How does an antibody grip a surface where acidic side chains, arginines and proline-bearing loops lie close together? Polar groups give up water when they are buried, so each needs a suitable partner, while the nonpolar patches between them need a close fit. This is the problem posed by a DUF433 domain-containing protein from Planctomycetia.

The target sequence is: MPTKTETQYHHLEPRPGSNYRQLFLKGRRIRAAVVDEAIHGPDPFTPEEFASEYQVPLEAVREALEYVAQNRPLIEQERDHEAARLRARGLGGPTQG

The binder, an antibody Fv, starts as: VH: QVQLVQSGAEVKKPGSSVKVSCKASGGFFGGHEFSWVRQAPGQGLEWMGWIDIELGITNYAQKFQGRVIITADESSNTAYMELNSLKSEDTAVYYCAKKAEIYYGGRFYFLHRTLGIWGQGTMVTVSS VL: DIVLTQTPLSLPVSLGDQASISCRSSQSLLSSSGNNYLHWYLQKPGQSPKLLIYKASNRYSGVPDRFSGSGSGTDFTLKISRVEAEDLGVYFCSQSLASQPPTFGAGTKLELK

Here is the predicted structure of the unmutated complex.
Amino acid sequence: MPTKTETQYHHLEPRPGSNYRQLFLKGRRIRAAVVDEAIHGPDPFTPEEFASEYQVPLEAVREALEYVAQNRPLIEQERDHEAARLRARGLGGPTQG
Amino acid sequence: QVQLVQSGAEVKKPGSSVKVSCKASGGFFGGHEFSWVRQAPGQGLEWMGWIDIELGITNYAQKFQGRVIITADESSNTAYMELNSLKSEDTAVYYCAKKAEIYYGGRFYFLHRTLGIWGQGTMVTVSS
Amino acid sequence: DIVLTQTPLSLPVSLGDQASISCRSSQSLLSSSGNNYLHWYLQKPGQSPKLLIYKASNRYSGVPDRFSGSGSGTDFTLKISRVEAEDLGVYFCSQSLASQPPTFGAGTKLELK
Repeated sequence: MPTKTETQYHHLEPRPGSNYRQLFLKGRRIRAAVVDEAIHGPDPFTPEEFASEYQVPLEAVREALEYVAQNRPLIEQERDHEAARLRARGLGGPTQG
Repeated sequence: QVQLVQSGAEVKKPGSSVKVSCKASGGFFGGHEFSWVRQAPGQGLEWMGWIDIELGITNYAQKFQGRVIITADESSNTAYMELNSLKSEDTAVYYCAKKAEIYYGGRFYFLHRTLGIWGQGTMVTVSS
Repeated sequence: DIVLTQTPLSLPVSLGDQASISCRSSQSLLSSSGNNYLHWYLQKPGQSPKLLIYKASNRYSGVPDRFSGSGSGTDFTLKISRVEAEDLGVYFCSQSLASQPPTFGAGTKLELK
């Protein structure tokens, strides 16, 4: 299912060939959820630090955070799907190599 | 899990260049970044720079700006560090390293600029 | 660049001793998010460095609980409650404060006697 068009955000875009319906940072392979996790995770960046580290516009970071906040059900659903894929690869047990 | 295997020792003359490789093998997953750190004999550690393979972004320590080139080949999971205009002071063991991973809240996260997986090191000797 | 000063540079011990290593930073490593971006590594003879402690006080996976880190801002300490033979080597502190190049302390050699 399409979620939102990129015309609502100047720095985000869909990636139709990916495993994800969420938006990505424009021109990058960085999902909006990754930005959110980097800022709200156990080793947090500020938005400015993320922008500097990954060489993206600060406004792109702010758009990604707004997008995640407004699309939480999709973001959590895709997070759950990603966790299931990791368990299937054995990250809850021995690594396959 | 992931192992980093570096190219073998090299002996170089002043003014020449060296290119050290670092191949990631095993179950490599996230962490598209490779850092390069060197250690002169009997000395401490000195960060040289890093690359994000997916983004093709590099950052170099000021000391090495203009002399170091860090590149990568995604198809072979290999990062490279080339140091030009070698001097005797560049004699050192050169390490590649990847961000440390932690498991938190059911997911893996990377610690920024904190190195948890290191290659075995490559001795580069610069002498006339 | 942020300078990290370790003391002592050499620390002779007997097995079973408590050991304490200090790292002082030329500027605060406490980020706006409340984290101290100071880490500790051990380099055993002939080996590459291994991460022990991240963000001042968190033990990395597989590190024995006899290792502990403490401190905030500019002053940090690594303690080993009961030194074992496998703990011998050179200990480095390192900082990863954002917008700064990572830097390392000069090292503290933990050695017998």

Residues are numbered sequentially along each chain, not by an antibody scheme. All structures and changes in binding here are computed, and none has been confirmed by measurement. Each mutant is built on the incumbent, the best design so far, and compared with it.

At the outset, heavy-chain E33 sits near the like charge of target E53, and heavy-chain L55, in CDR-H2, rests against target R28. Will E33W and L55Y let the binder engage the target more strongly? Yes, the prediction is stronger binding, and this mutant becomes the incumbent. The pose shifts. W33 finds no steady contact, while Y55 hydrogen-bonds through its backbone to target R28 and lies against R29, I30 and Y54. Relieved repulsion, broader packing or both could be responsible.

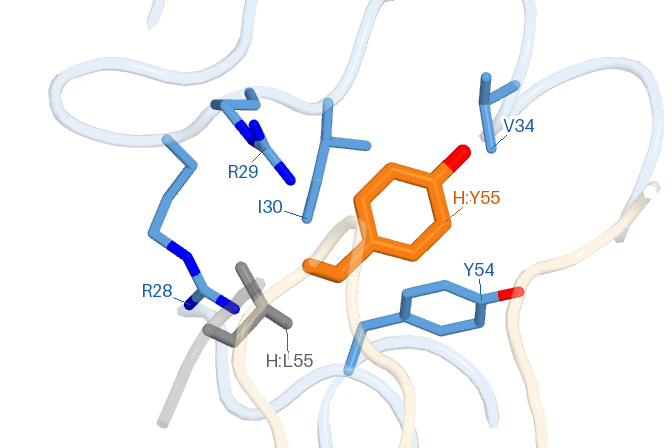
Heavy-chain L55Y beside target R28, R29, I30 and Y54, with the old side chain gray, the new one orange and target residues blue. Only one of the repeated predictions is pictured each time, with dashes for its possible hydrogen bonds; only those that persist from model to model count as bonds in the text.

Heavy-chain G27 has no steady partner, whereas heavy-chain R113, in CDR-H3, forms a salt bridge with target E53. Is the G27N, R113W mutant a stronger binder than the incumbent? No, it is predicted to be weaker. N27 reaches target L91 and W113 hydrogen-bonds to E53, but a neutral indole is probably a poor substitute for a positive charge beside that carboxylate.

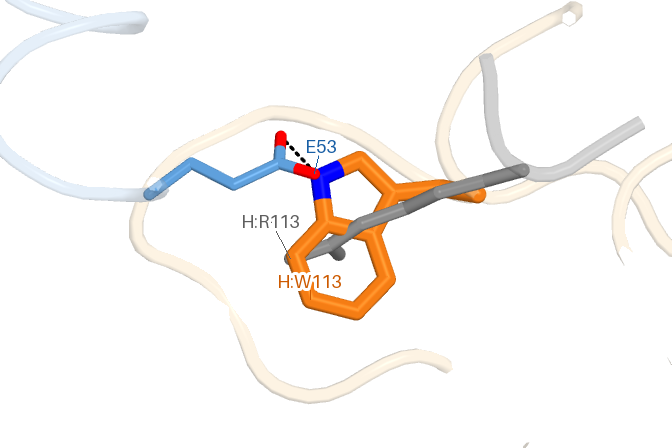
Heavy-chain R113W with target E53.

Heavy-chain T58 grazes target Q55, and heavy-chain Y109 leans on target P42. Light-chain Y37, in CDR-L1, hydrogen-bonds to target D43 and the P44 backbone. If we introduce heavy-chain T58K and Y109H with light-chain Y37R, should we expect improvement? Yes, and this mutant takes over as incumbent. R37 makes a salt bridge with target D43, keeps the P44 bond and packs against F45. H109 adds a hydrogen bond to target E37, while K58 stays peripheral. Better pairing of the target's acids is the likely gain, though no single edit can claim it.

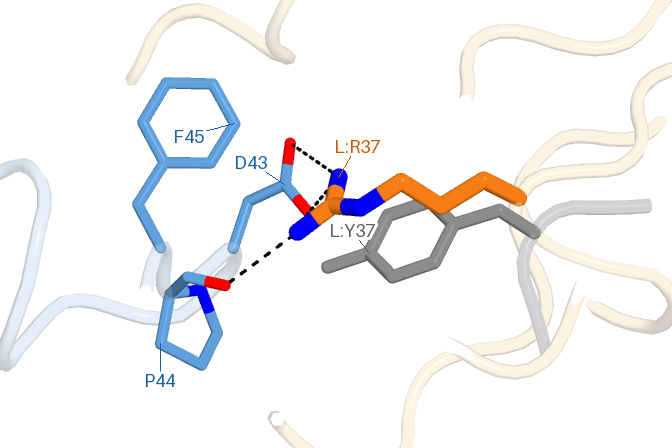
Light-chain Y37R with target D43, P44 and F45.

Heavy-chain L111 lies against target D43, and light-chain S33 hydrogen-bonds to the target's P44 backbone. Would heavy-chain L111F with light-chain S33Y bind more weakly or more strongly? More weakly, the model suggests. F111 still meets D43, and Y33 spreads over target P44, F45 and T46, bonding to the F45 backbone. Yet light-chain R37 loses its P44 bond and heavy-chain I102 leaves target P42, so the larger rings may disturb their neighbors.

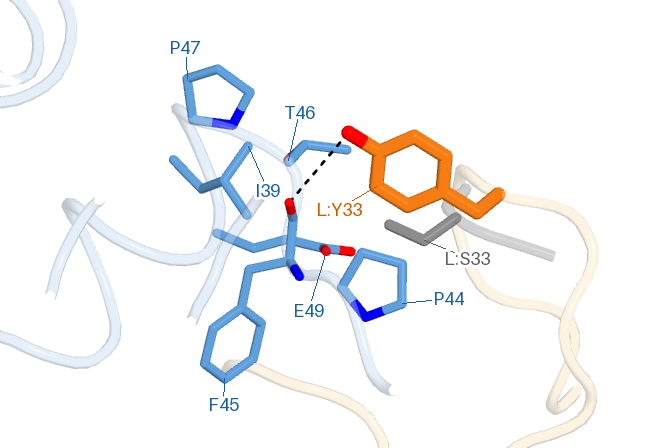
Light-chain S33Y with target P44, F45 and T46.

Near the target's C-terminus, heavy-chain F28 touches L91 and heavy-chain F108 covers G92 and P94. Light-chain S61 has no steady contact. Do heavy-chain F28L and F108I with light-chain S61I make a better binder? No, predicted binding is much the same, and the incumbent stays. L28 only brushes target L91, I108 settles on G93 and I61 skims T95. This glycine-rich tail may be too flexible to demand a particular shape.

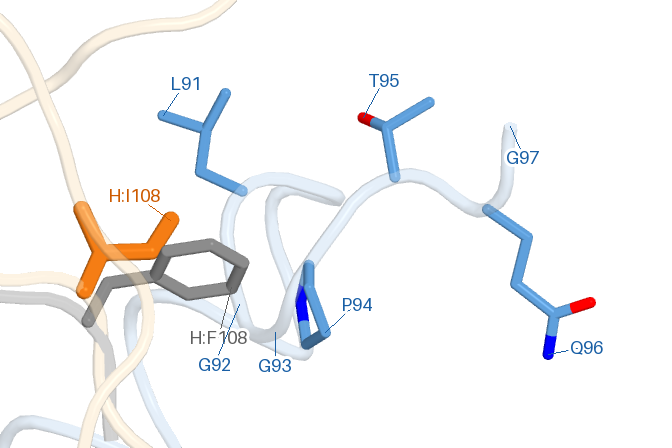
Heavy-chain F108I with the target's tail from L91 to G97.

Heavy-chain Y104 rests on target P42, and light-chain N35 grazes P44. Heavy-chain H109 and light-chain R37 pair with target E37 and D43, respectively. Will heavy-chain Y104M and H109L, with light-chain N35W and R37Y, tighten the grip? No, it is predicted to loosen. In a shifted pose, M104 and L109 touch target P42 and W35 bonds to its backbone. But the E37 hydrogen bond disappears, and Y37 offers D43 only a neutral hydrogen bond, plausibly leaving both acids less well served.

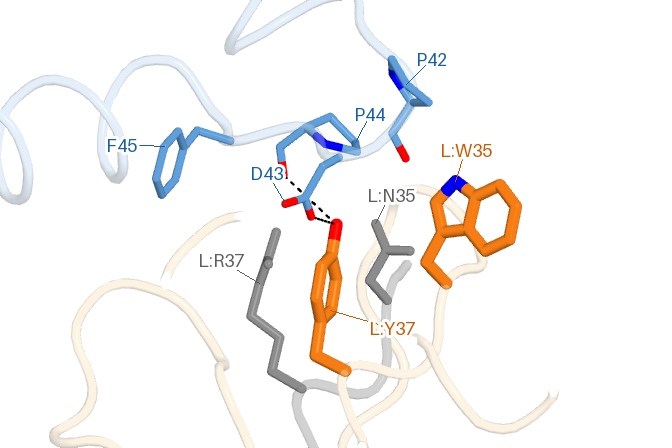
Light-chain R37Y and N35W with target P42, D43, P44 and F45.

Heavy-chain Y55 holds target R28 by a backbone bond, and heavy-chain R113 pairs with E53. Light-chain S31 skims target E49, and light-chain S99 bonds to S52. Is a mutant with heavy-chain Y55F and R113P plus light-chain S31H and S99P stronger? No, it is predicted to be far weaker. The pose moves, and although H31 bonds to target E49, F55 lets go of R28 and R29, P99 loses S52, and P113 has no steady contact. Losing the E53 salt bridge is one suspect, and the prolines may also distort their loops.

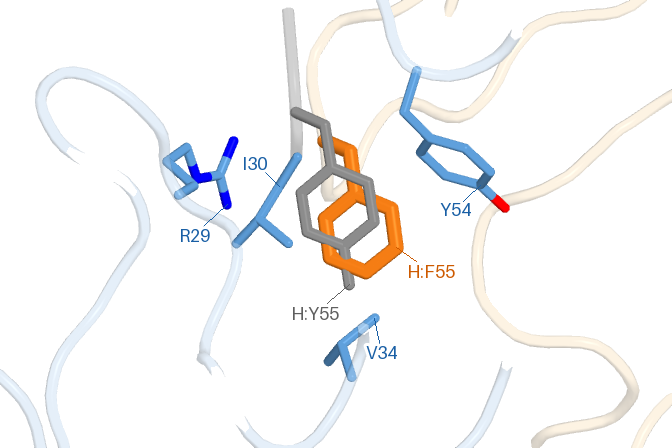
Heavy-chain Y55F with target R29, I30, V34 and Y54.

In the heavy chain, G27 grazes target L91, F29 touches L86, E54 bonds through its backbone to R29, and I57 lies on Y54 and Q55. Should we expect G27A, F29W, E54V and I57R to help? No, expect no meaningful change. A27 remains marginal, W29 loses contact and V54 merely packs against target R29. R57 keeps isoleucine's partners and bonds to the target's E53 backbone, so gains and losses may cancel.

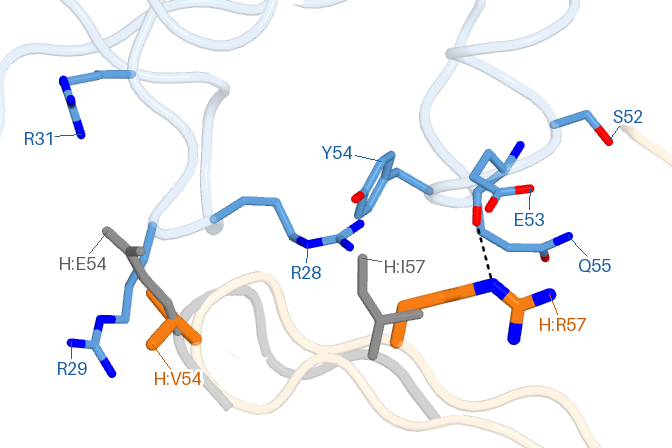
Heavy-chain I57R and E54V with target R28, R29, E53, Y54 and Q55.

Heavy-chain W50 brushes target E53, heavy-chain I57 covers Y54 and Q55, and heavy-chain H109 bonds to E37. Would W50R, I57Y and H109M weaken binding or strengthen it? The prediction is a large weakening, even though R50 gains a salt bridge with target E53. Y57 loses Q55, and M109 touches E37 without a hydrogen bond. These losses hardly explain so steep a fall; perhaps arginine fills the tryptophan's place in the antibody poorly.

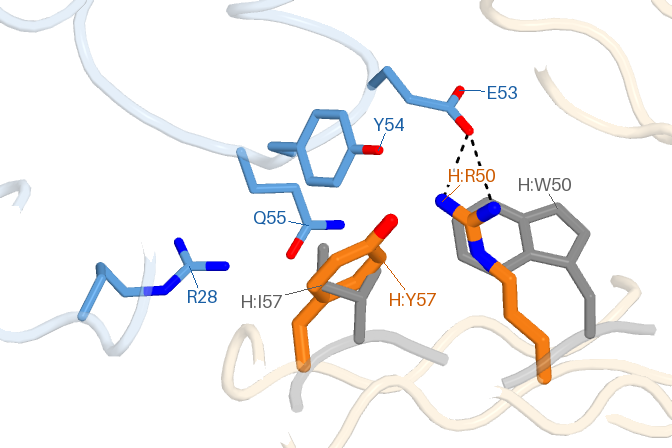
Heavy-chain I57Y and W50R with target R28, E53, Y54 and Q55.

Heavy-chain G27 skims target L91, heavy-chain G30 has no steady partner, and heavy-chain Y104 sits on target P42. Do G27F, G30L and Y104F improve the binder? No, it is modelled as no different. F27 packs against target L91, L30 brushes R89 and F104 keeps P42. Neither extra hydrophobic bulk near the tail nor the tyrosine hydroxyl seems to matter much.

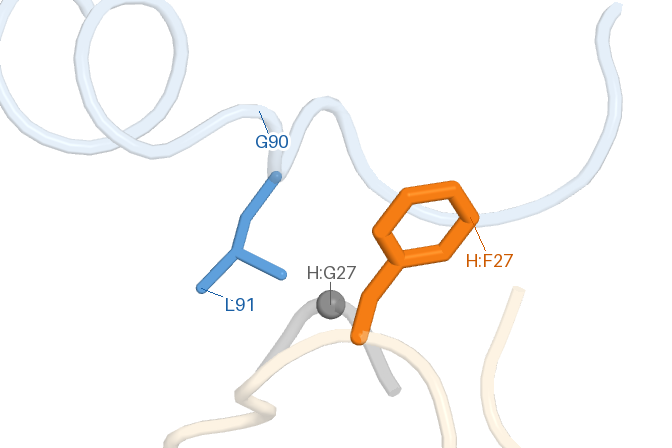
Heavy-chain G27F with target G90 and L91.

Heavy-chain N59 just reaches target Q55, and light-chain S99, in CDR-L3, hydrogen-bonds to target S52. Will heavy-chain N59F and light-chain S99D engage the target more strongly? No, about as strongly, by prediction. F59 packs against Q55 while D99 loses the S52 bond, possibly an even trade.

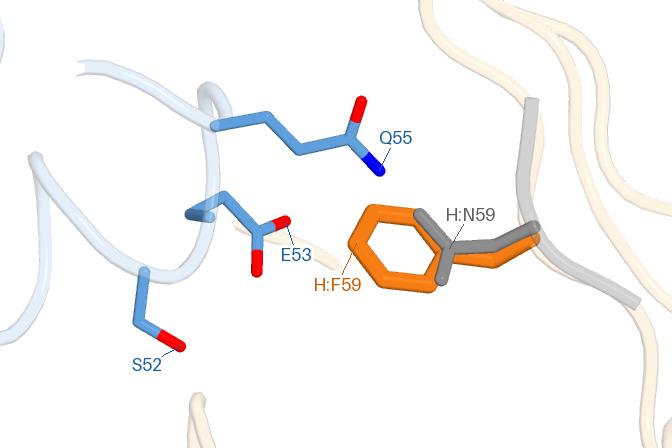
Heavy-chain N59F with target S52, E53 and Q55.

Heavy-chain Y55 spans target R28, R29, I30, V34 and Y54, heavy-chain N59 grazes Q55, and heavy-chain Y104 rests on P42. Light-chain S31 skims target E49. Is a mutant with heavy-chain Y55W, N59R and Y104D plus light-chain S31L stronger? No, predicted binding is far weaker. R59 bonds to the target backbone at S52 and E53, D104 stays on P42 and L31 remains marginal. However, W55 abandons target R28 and R29, as phenylalanine did, and light-chain K55 loses its salt bridge to target D43. Both losses may contribute.

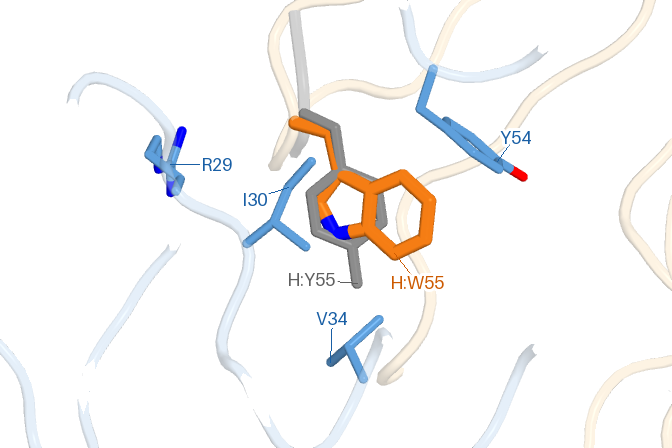
Heavy-chain Y55W with target R29, I30, V34 and Y54.

Heavy-chain G27 grazes target L91, heavy-chain L111 packs against D43, and heavy-chain R113 pairs with E53. Light-chain S32 brushes target T46 and E49. Should we expect improvement from heavy-chain G27V, L111K and R113N with light-chain S32Y? No, expect a steep decline. V27 changes little and Y32 meets target T46 and E48. K111 forms no salt bridge with D43, N113 scarcely reaches E53, and heavy-chain H109 loses its E37 bond. Every replacement of R113 has now accompanied a predicted decline, suggesting that its charge and reach matter.

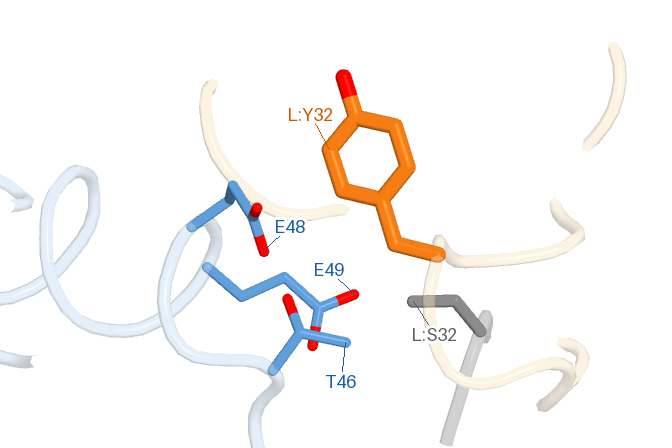
Light-chain S32Y with target T46, E48 and E49.

Heavy-chain Y104 lies on target P42, while heavy-chain R107 forms a salt bridge with target E37 but sits near the like charge of R79. Would Y104A and R107Y bind more weakly or more strongly? Probably neither; the prediction is roughly equal. Even A104 touches P42, so a ring seems unnecessary. Y107 packs against target R79 and A83 and bonds to D80, which, with the repulsion gone, may repay the lost salt bridge.

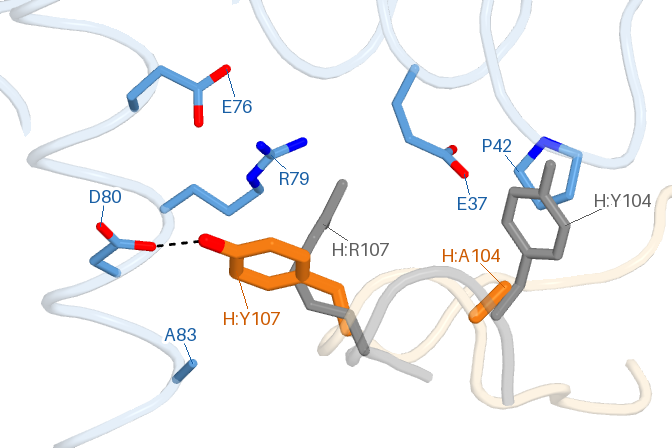
Heavy-chain R107Y and Y104A with target E37, P42, R79, D80 and A83.

In the heavy chain, F29 touches target L86, Y55 covers the patch around R28 and I30, I57 lies on Y54 and Q55, and H109 bonds to E37. Do F29S, Y55A, I57V and H109Y make a better binder? No, the predicted strength is about the same. S29 loses contact and Y109 drops the E37 bond, while V57 keeps both partners. A55 retains the backbone bond to target R28, hinting that this link matters more than the ring.

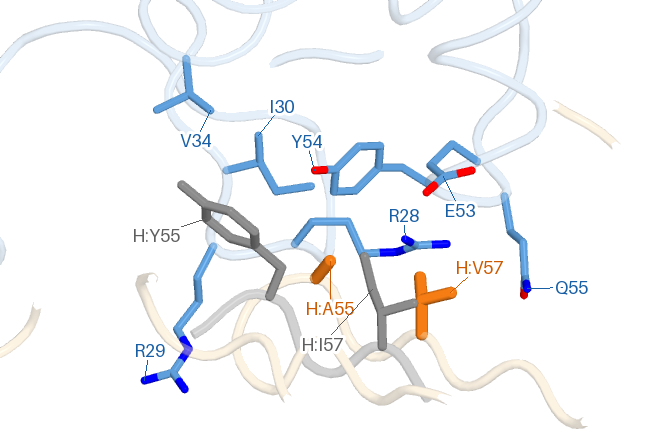
Heavy-chain Y55A and I57V with target R28, R29, I30, Y54 and Q55.

Heavy-chain F28 touches target L91, and heavy-chain W33 has no steady partner. Heavy-chain Y55 and I57 cover the target's R28 patch and its Y54 and Q55, respectively. Will F28T, W33E, Y55D and I57V strengthen engagement? Yes, predicted binding improves, making this mutant the incumbent. D55 forms a salt bridge with target R28 and bonds to the R29 backbone. The restored E33 now hydrogen-bonds to target Y54, V57 keeps its packing and T28 only skims the tail. Charge matching at R28 is a plausible cause, though the edits are not separated.

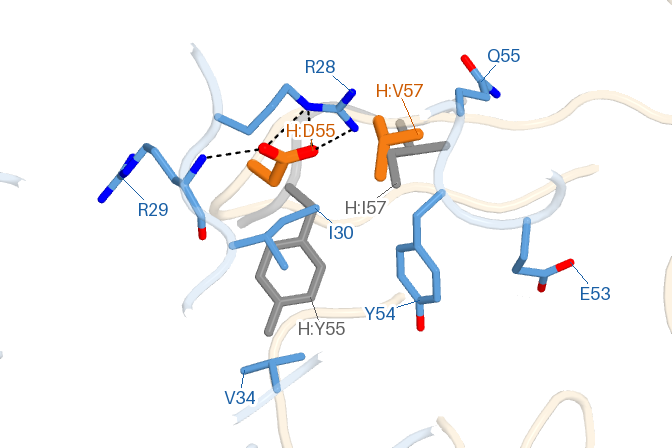
Heavy-chain Y55D and I57V with target R28, R29, I30, Y54 and Q55.

Heavy-chain G31 grazes target Q96, heavy-chain Y104 rests on P42, and heavy-chain R107 lies between E37 and R79. Is the G31T, Y104K, R107Q mutant stronger than the incumbent? No, it is predicted to be equivalent. In a shifted pose, T31 brushes target V34, K104 hardly meets P42 and Q107 trades E37 for a bond to D80. New contacts elsewhere may offset this exchange and the loss of light-chain K55's salt bridge to target D43.

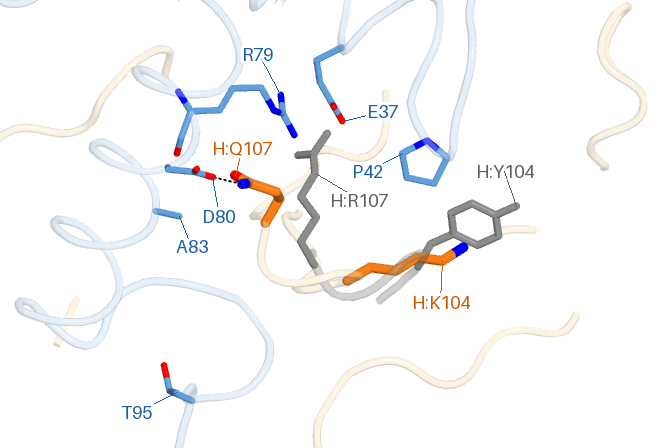
Heavy-chain R107Q and Y104K with target E37, P42, R79 and D80.

The best design is therefore the incumbent carrying heavy-chain F28T, L55D, I57V, T58K and Y109H and light-chain Y37R, relative to the start. It is predicted to bind far better than the starting antibody, and its modelled interface is confident.

Its sequence is: VH: QVQLVQSGAEVKKPGSSVKVSCKASGGTFGGHEFSWVRQAPGQGLEWMGWIDIEDGVKNYAQKFQGRVIITADESSNTAYMELNSLKSEDTAVYYCAKKAEIYYGGRFHFLHRTLGIWGQGTMVTVSS VL: DIVLTQTPLSLPVSLGDQASISCRSSQSLLSSSGNNRLHWYLQKPGQSPKLLIYKASNRYSGVPDRFSGSGSGTDFTLKISRVEAEDLGVYFCSQSLASQPPTFGAGTKLELK

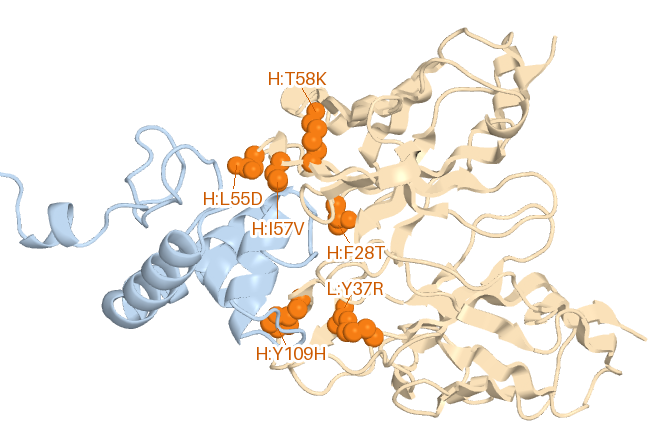
The whole final complex, with the target pale blue, the binder pale orange and side chains that differ from the start as orange spheres.

What, then, does this target want? The predictions favor matching its charges patch by patch. Target E53 is best served by heavy-chain R113, and target D43 by light-chain R37 and K55, with heavy-chain L111 and H112 packed alongside. At the basic patch, they favor acids: heavy-chain D55 for target R28, and heavy-chain E54 and framework E74 for R29. Target Y54 suits a hydrogen bond from heavy-chain E33 and packing from heavy-chain W50 and V57. Heavy-chain H109 gives target E37 a hydrogen bond, though tyrosine is tolerated there.

The predictions leave more freedom at heavy-chain 104 and 107 and opposite the target's tail, where added bulk brings no evident gain. They argue against replacing heavy-chain R113, against rings at heavy-chain 55 that lose target R28, and, less certainly, against crowding the target's P42 to F45 loop. A new contact, even a salt bridge, is no guarantee of stronger predicted binding when established ones are given up with it.